Engineer: The target is an EscU/YscU/HrcU family switch protein from the type III secretion export apparatus of Enterobacterales, possibly just one domain: MEYSTQELLDEPMKKVIRDSSAVIVNPTHVAIGIYFDPDNGIMPLVSLKCINDKALAVKAYAKKVGTPVVRYPELARKLYHKYHLFDVMIDQDLLNVMDILIWLKKIEIEGLLRDEMDYTCH

The starting nanobody, numbered sequentially along the chain, is: QVQLVESGGGLVQAGGSLRLSCAASGSTSSIYMEGWYRQAPGKERELVAAILIRGGITYYADSVKGRFTISRDNAKNTVYLQMNSLKPEDTAVYYCAAKSRLSNRRYWGQGTQVTVSS

The two are predicted to dock like this:
């Protein structure tokens, strides 16, 4: 069963999802949007923070519109607790998020991008 | 440093409208986000609306969607909150806030009182 994006997401949130570079998820609990706009001098920042039903709606809409969804539960939880909405990434989190964005770009160029990507570096 | 000065608050009847303004001055070139928060008596300050100065991304709290509009006049270095269809539960002190790309610190204005009567 799909969640209705009209019940949980308004047009501004849909635009945030479309314009985000990635959505980092803990599958059923947390969704964290990452917005990166280097052309305007903006380092990666938290574009959305959602939990539970809204996180599921965000994930579903991101898949529908082609915004990369990255499964990385530990990072999703860390970012949820450490950063406020529209905070820029700092320190090791900046490096980790940049690694994800570079990885996604490589996958996109190679034509291997899928609805949900699993980022488990162990 | 950045200074933020709010104006436009006041008393209005339910169903009415107000437009809040926030003029920014000082070292504003590093500001990438501006927003409006509100705090009702006995409640925590909550984010009401925000705008990324570049990129055109906006945010609205669920309680104000469809009624409030945030906008920015870059020439005047001023952000606005157009508040329509006001309800008594919108009564609060409204604060302008800005974020610098140099840190995650928020700059705050002094606040302006909005009171919506039945």
């Amino acid at each position: 069963m799909e969640y209705s994006t009209q019940e949980l997401l308004d047009e501004p949130m849909k635009k945030v999802i479309r314009d985000s570079s990635a959505v980092i998820v803990n599958p059923t609990h947390v969704a964290i949007g990452i917005y990166f706009d280097p052309d305007n001098g903006i380092m990666p920042l938290v574009s959305l923070k959602c939990i539970n039903d809204k996180a599921l709606a965000v994930k579903a809409y991101a898949k529908k519109v082609g915004t990369p969804v990255v499964r990385y539960p530990e990072l999703a939880r860390k970012l949820y607790h450490k950063y406020h909405l529209f905070d820029v990434m700092i320190d090791q989190d900046l490096l980790n998020v940049m690694d994800i964005l570079i990885w996604l770009k490589k996958i996109e160029i190679e034509g291997l991008l899928r609805d949900e990507m699993d980022y488990t570096c162990h | 440093q950045v200074q933020l000065v709010e104006s436009g608050g006041g008393l209005v009847q339910a169903g009415g409208s107000l437009r809040l303004s926030c003029a920014a001055s000082g070292s504003t070139s590093s500001i990438y986000m501006e927003g409006w928060y509100r705090q009702a008596p006995g409640k925590e300050r909550e984010l009401v609306a925000a705008i990324l100065i570049r990129g055109g991304i906006t945010y609205y709290a669920d309680s104000v969607k469809g009624r409030f509009t945030i906008s920015r006049d870059n020439a005047k270095n001023t952000v606005y909150l157009q508040m329509n269809s006001l309800k008594p539960e919108d009564t609060a002190v409204y604060y302008c806030a800005a974020k610098s790309r140099l840190s995650n610190r928020r700059y705050w204005g002094q606040g302006t009182q909005v009171t919506v009567s039945s």

Where does it sit?

Analyst: Its CDR1 and CDR3 meet a target loop containing Phe86, Asp87 and Val88. CDR2 covers the target's Phe86, Tyr35 on a strand and Val16 on a helix, while the framework reaches target Asp10, Pro12 and Lys54. All structures and effects here are computed and may not reflect real binding.

Engineer: What does N104G do in CDR3?

Analyst: Predicted affinity decreases sharply. Binder Asn104 rests against target Asp87 and hydrogen-bonds to the backbone of target Val88. With glycine, no reliable pose emerges, suggesting that the side chain anchors CDR3.

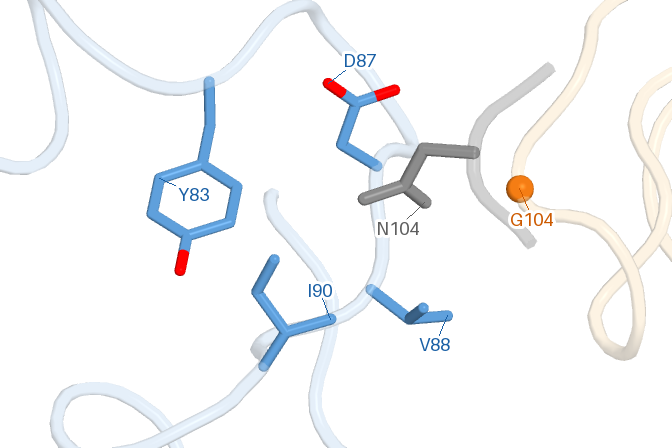
N104G overlaid on the parent's pose, with the old side chain gray, the new residue orange and target Tyr83, Asp87, Val88 and Ile90 blue. Dashes in these pictures mark polar contacts in a single prediction; the text goes by what most predictions agree on, which may be fewer bonds.

Engineer: And R106N, further along that loop?

Analyst: It ranks about the same. Arginine only grazes target His84 and Leu85, and asparagine makes no lasting contact, so little seems to be lost.

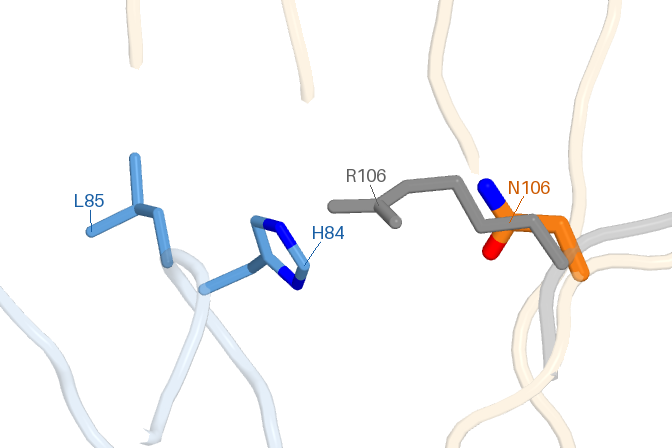
R106N beside target His84 and Leu85.

Engineer: What about N104A?

Analyst: It ranks far worse. The contacts with target Asp87 and Val88 give way to an uncertain pose. A methyl group cannot hydrogen-bond as an amide does, which may be why.

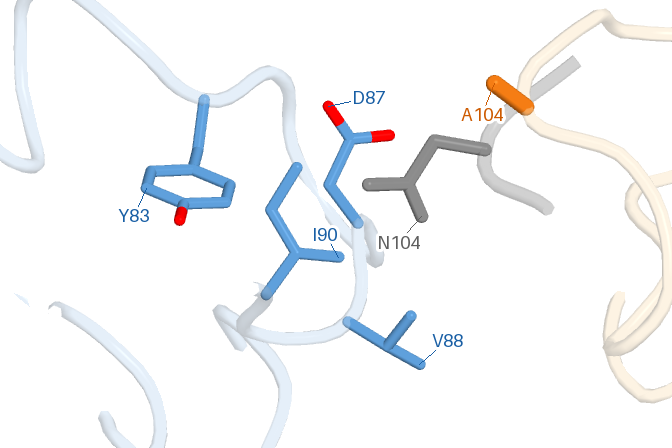
N104A overlaid on the parent's pose, near target Asp87 and Val88.

Engineer: How does I57L fare in CDR2?

Analyst: It is predicted to strengthen binding greatly, and becomes the parent sequence. Isoleucine lies against target Val16 and Tyr35; leucine keeps both and reaches Lys15 and Asp19 on the helix. Binder Leu52 also gains target Leu45. Branching farther from the backbone probably fits this surface better.

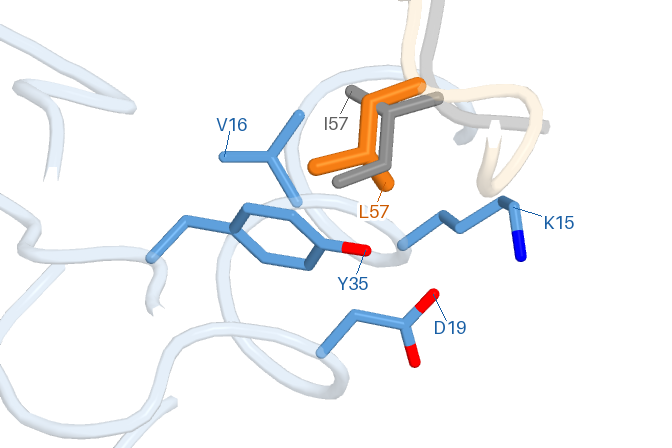
I57L among target Lys15, Val16, Asp19 and Tyr35.

Engineer: What happens with G55E, in the same loop?

Analyst: The predicted effect is strongly negative. Glycine skims target Lys15, Asp19 and Tyr35. Glutamate presses on Tyr35 and hydrogen-bonds to target Asn40, but binder Leu52 loses Tyr35. A long, charged side chain may disturb more packing than its new bond repays.

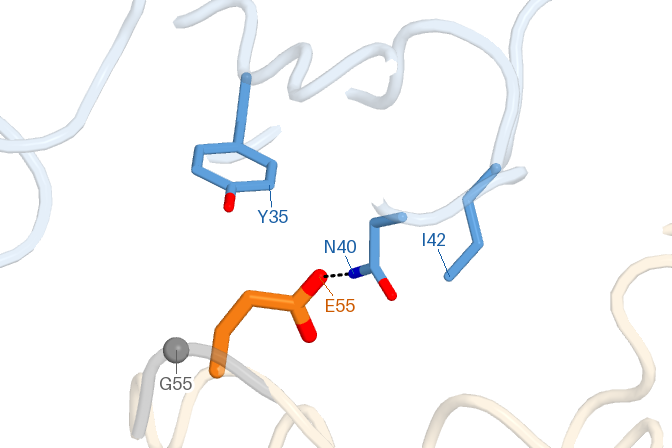
G55E near target Tyr35, Asn40 and Ile42.

Engineer: Back in CDR3, what about R106S?

Analyst: Predicted affinity decreases steeply. In this parent, arginine leans on target His84. Serine holds no stable contact, and binder Tyr32 loses target Ile42. Asparagine is tolerated in the earlier parent, so the background may matter, but the contacts leave the size of the drop unexplained.

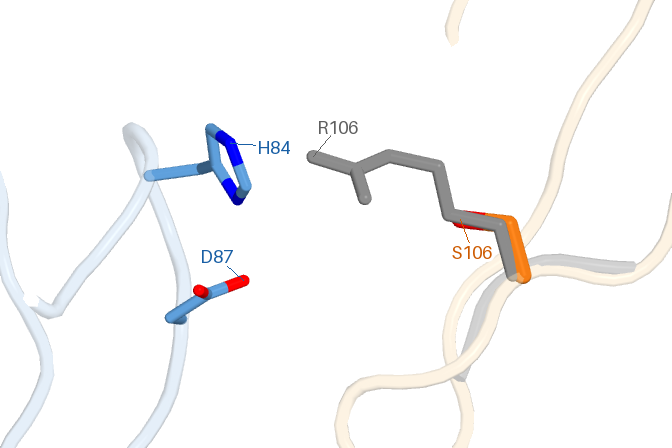
R106S near target His84 and Asp87.

Engineer: How does T58S in CDR2 compare?

Analyst: It ranks worse. Both residues merely brush target Pro12 and Val16, but binder Leu52 loses target Leu45. Threonine's extra methyl may help seat the loop.

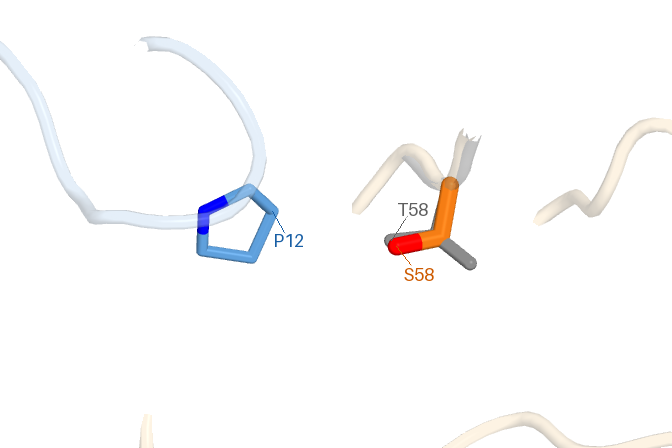
T58S beside target Pro12.

Engineer: And the swap L57K?

Analyst: It is predicted to weaken binding severely. Leucine's fit against target Lys15, Val16, Asp19 and Tyr35 is replaced by no dependable pose. Although Asp19 offers an opposite charge, this spot seems to favor a nonpolar side chain.

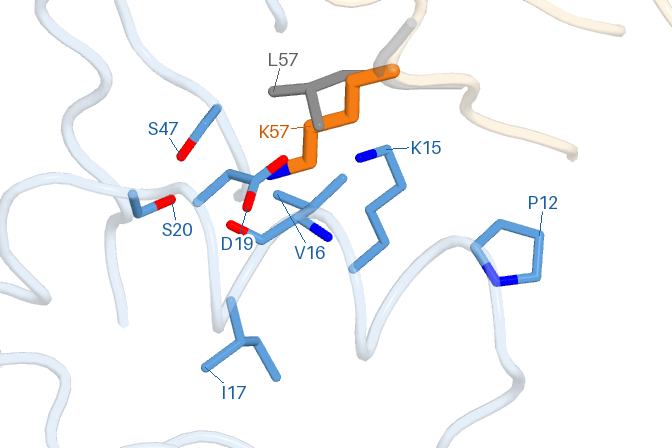
L57K overlaid on the parent's pose, near target Lys15, Val16 and Asp19.

Engineer: What does Y32N do in CDR1?

Analyst: Predicted affinity increases, so it joins I57L in the parent sequence. Tyrosine contacts target Ile42, Leu45 and Val88 and hydrogen-bonds to the Phe86 backbone, whereas asparagine only grazes Leu45. However, binder Arg106 gains a hydrogen bond to the target's Leu85 backbone and takes over the salt bridge to target Asp87 from binder Lys99. Removing the ring may let CDR3 settle more favorably.

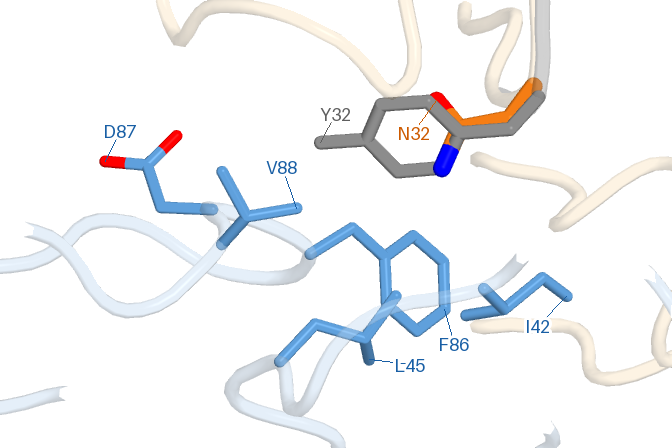
Y32N with target Ile42, Leu45, Phe86, Asp87 and Val88.

Engineer: What about L52F in CDR2?

Analyst: That ranks much worse. Leucine nestles among target Tyr35, Leu45 and Phe86, while phenylalanine yields no trustworthy pose. The rigid ring is probably too bulky for that hydrophobic space.

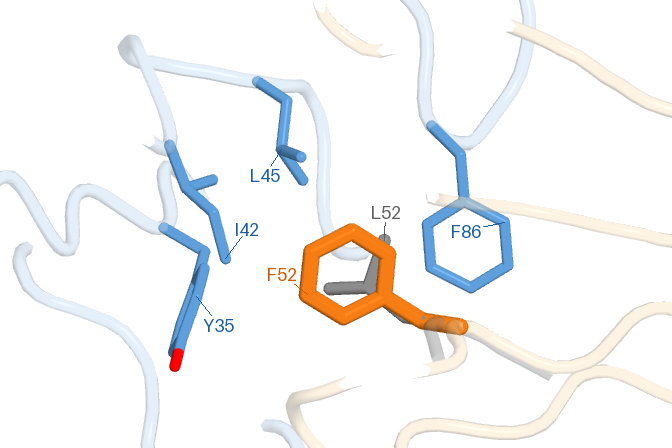
L52F among target Tyr35, Ile42, Leu45 and Phe86.

Engineer: And K99H in CDR3?

Analyst: Its predicted effect is heavily negative. Lysine now hydrogen-bonds to the backbone of target Phe86; with histidine, the placement of the nanobody becomes uncertain. Shorter and mostly neutral, histidine may be unable to supply that bond.

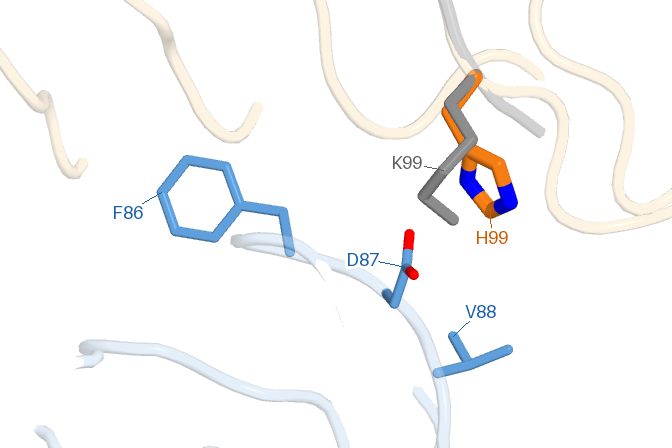
K99H overlaid on the parent's pose, near target Phe86, Asp87 and Val88.

Engineer: Where does T58I lead?

Analyst: It ranks better and is carried into the parent sequence. Threonine's faint touch on target Pro12 and Val16 becomes real packing against Pro12. Binder Leu57 loses target Lys15, and binder Lys65 its salt bridge to target Asp10. Taken with the serine result, this suggests that more hydrocarbon suits the spot beside the proline ring.

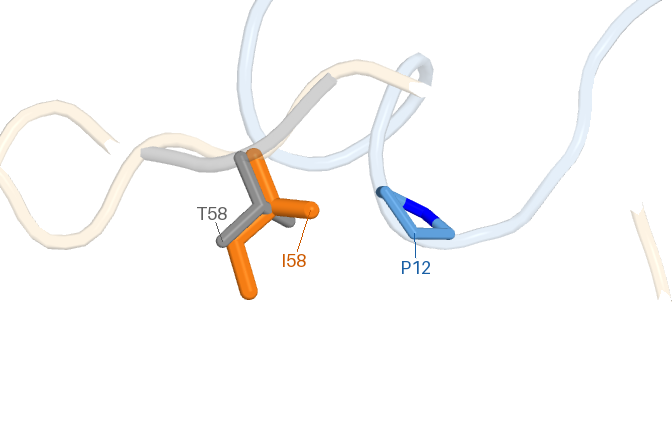
T58I beside target Pro12.

Engineer: What does N104V do?

Analyst: Predicted affinity decreases greatly. Valine keeps no consistent contact in place of asparagine's with target Asp87 and Val88. Binder Lys99 regains its salt bridge to Asp87, but Lys99 and Arg106 lose their hydrogen bonds to the target backbone. The amide seems to support its neighbors too.

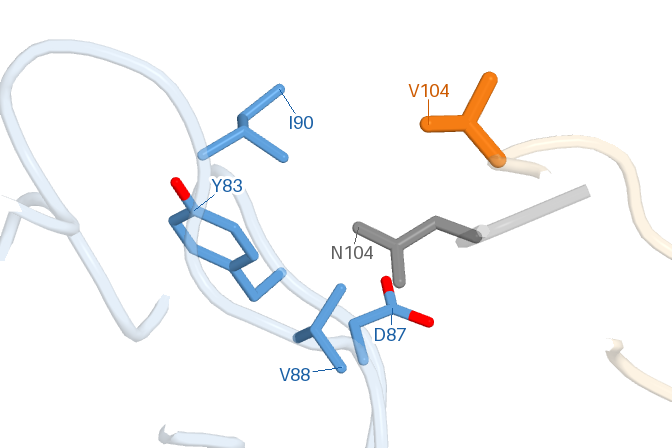
N104V near target Tyr83, Asp87, Val88 and Ile90.

Engineer: How about G55V?

Analyst: The predicted effect is neutral, so glycine stays. Glycine skims target Lys15 and Tyr35, while valine sits against Tyr35. Binder Leu57 regains Lys15 and binder Lys65 bonds to the target's Leu8 backbone, but binder Arg54 loses its bond to target Asn40. There is evidently some room here, so glutamate's problem may be charge or length.

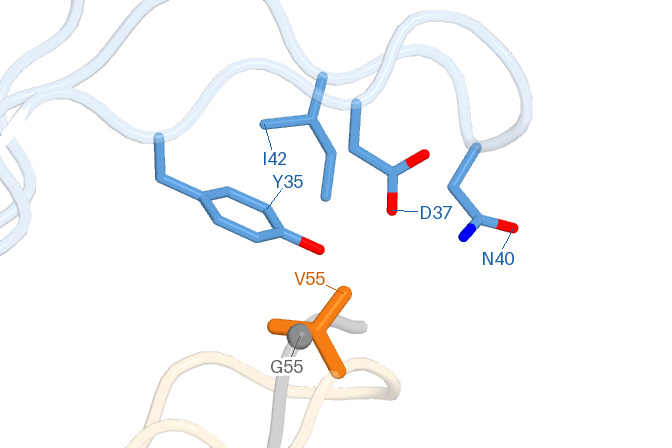
G55V near target Tyr35, Asp37, Asn40 and Ile42.

Engineer: And N104I?

Analyst: It is predicted to weaken binding substantially. Isoleucine finds target Ile90 instead of Asp87 and Val88. Binder Lys65 and Lys99 regain salt bridges, and Lys99 shifts its backbone bond from target Phe86 to Leu85. Yet binder Arg106 loses its Leu85 bond, and binder Leu52 loses Phe86. Hydrophobic contact apparently cannot replace the amide.

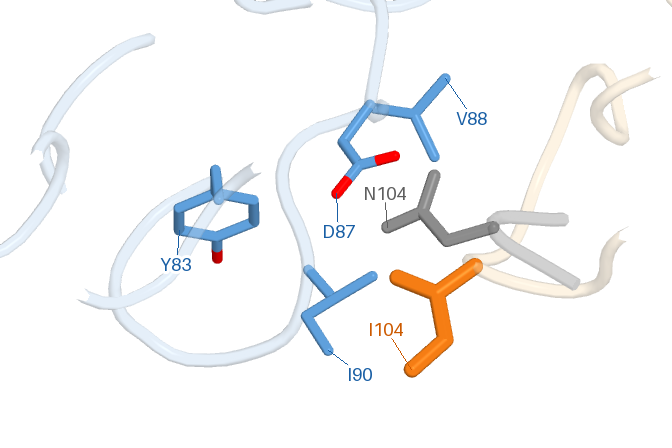
N104I near target Tyr83, Asp87, Val88 and Ile90.

Engineer: What happens on reverting with L57I?

Analyst: This step ranks far worse. Both isomers contact target Val16, Tyr35 and Phe86, but only leucine reaches Asp19. Their size is the same, so shape is the likely cause.

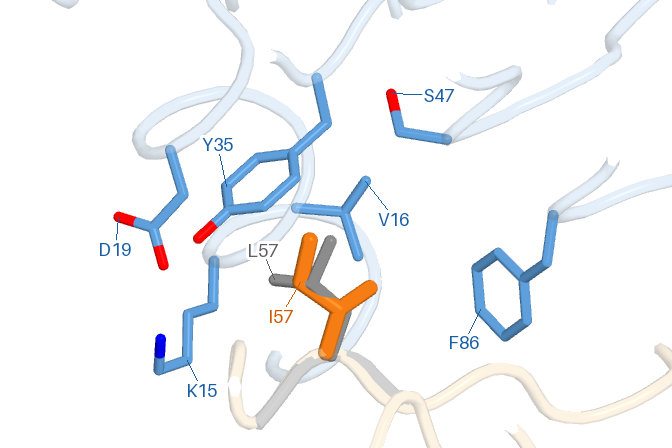
L57I among target Val16, Asp19, Tyr35 and Phe86.

Engineer: What about R54Y in CDR2?

Analyst: Predicted affinity is essentially unchanged, and arginine stays. It lies against target Asn40 and hydrogen-bonds to its backbone. Tyrosine rests on target Ile42 instead, as binder Arg101 now does too, in what looks like an even trade.

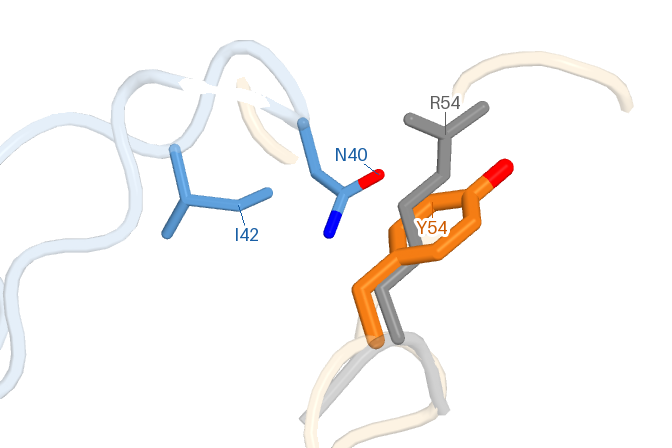
R54Y beside target Asn40 and Ile42.

Engineer: Which design comes out on top?

Analyst: The one carrying Y32N, I57L and T58I ranks far better than the start, with a confidently predicted interface: QVQLVESGGGLVQAGGSLRLSCAASGSTSSINMEGWYRQAPGKERELVAAILIRGGLIYYADSVKGRFTISRDNAKNTVYLQMNSLKPEDTAVYYCAAKSRLSNRRYWGQGTQVTVSS

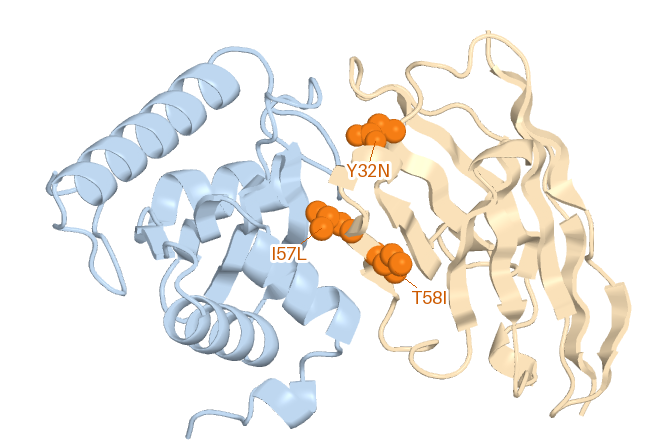
The whole final complex, with the target pale blue, the binder pale orange and side chains that differ from the start as orange spheres.

Engineer: So what does this target want from a binder?

Analyst: The predictions favor well-shaped aliphatic side chains in CDR2: Leu52 among target Tyr35, Leu45 and Phe86, Leu57 spanning Tyr35 and the helix, and Ile58 against Pro12. Binder Met33 and Ala50 also cover target Phe86, and binder Asp62 pairs with target Lys54, though no swap probes these.

Along the target's Leu85 to Val88 loop, they favor hydrogen-bond donors for the backbone: binder Lys99, Asn104 and Arg106, with the arginine also pairing with Asp87. At binder position 32, asparagine is preferred to tyrosine despite touching less. Position 54 tolerates tyrosine, and 55 valine.

They argue against glycine or nonpolar residues at binder position 104, phenylalanine at 52, glutamate at 55, lysine or isoleucine at 57, histidine at 99, and serine at 58 or 106.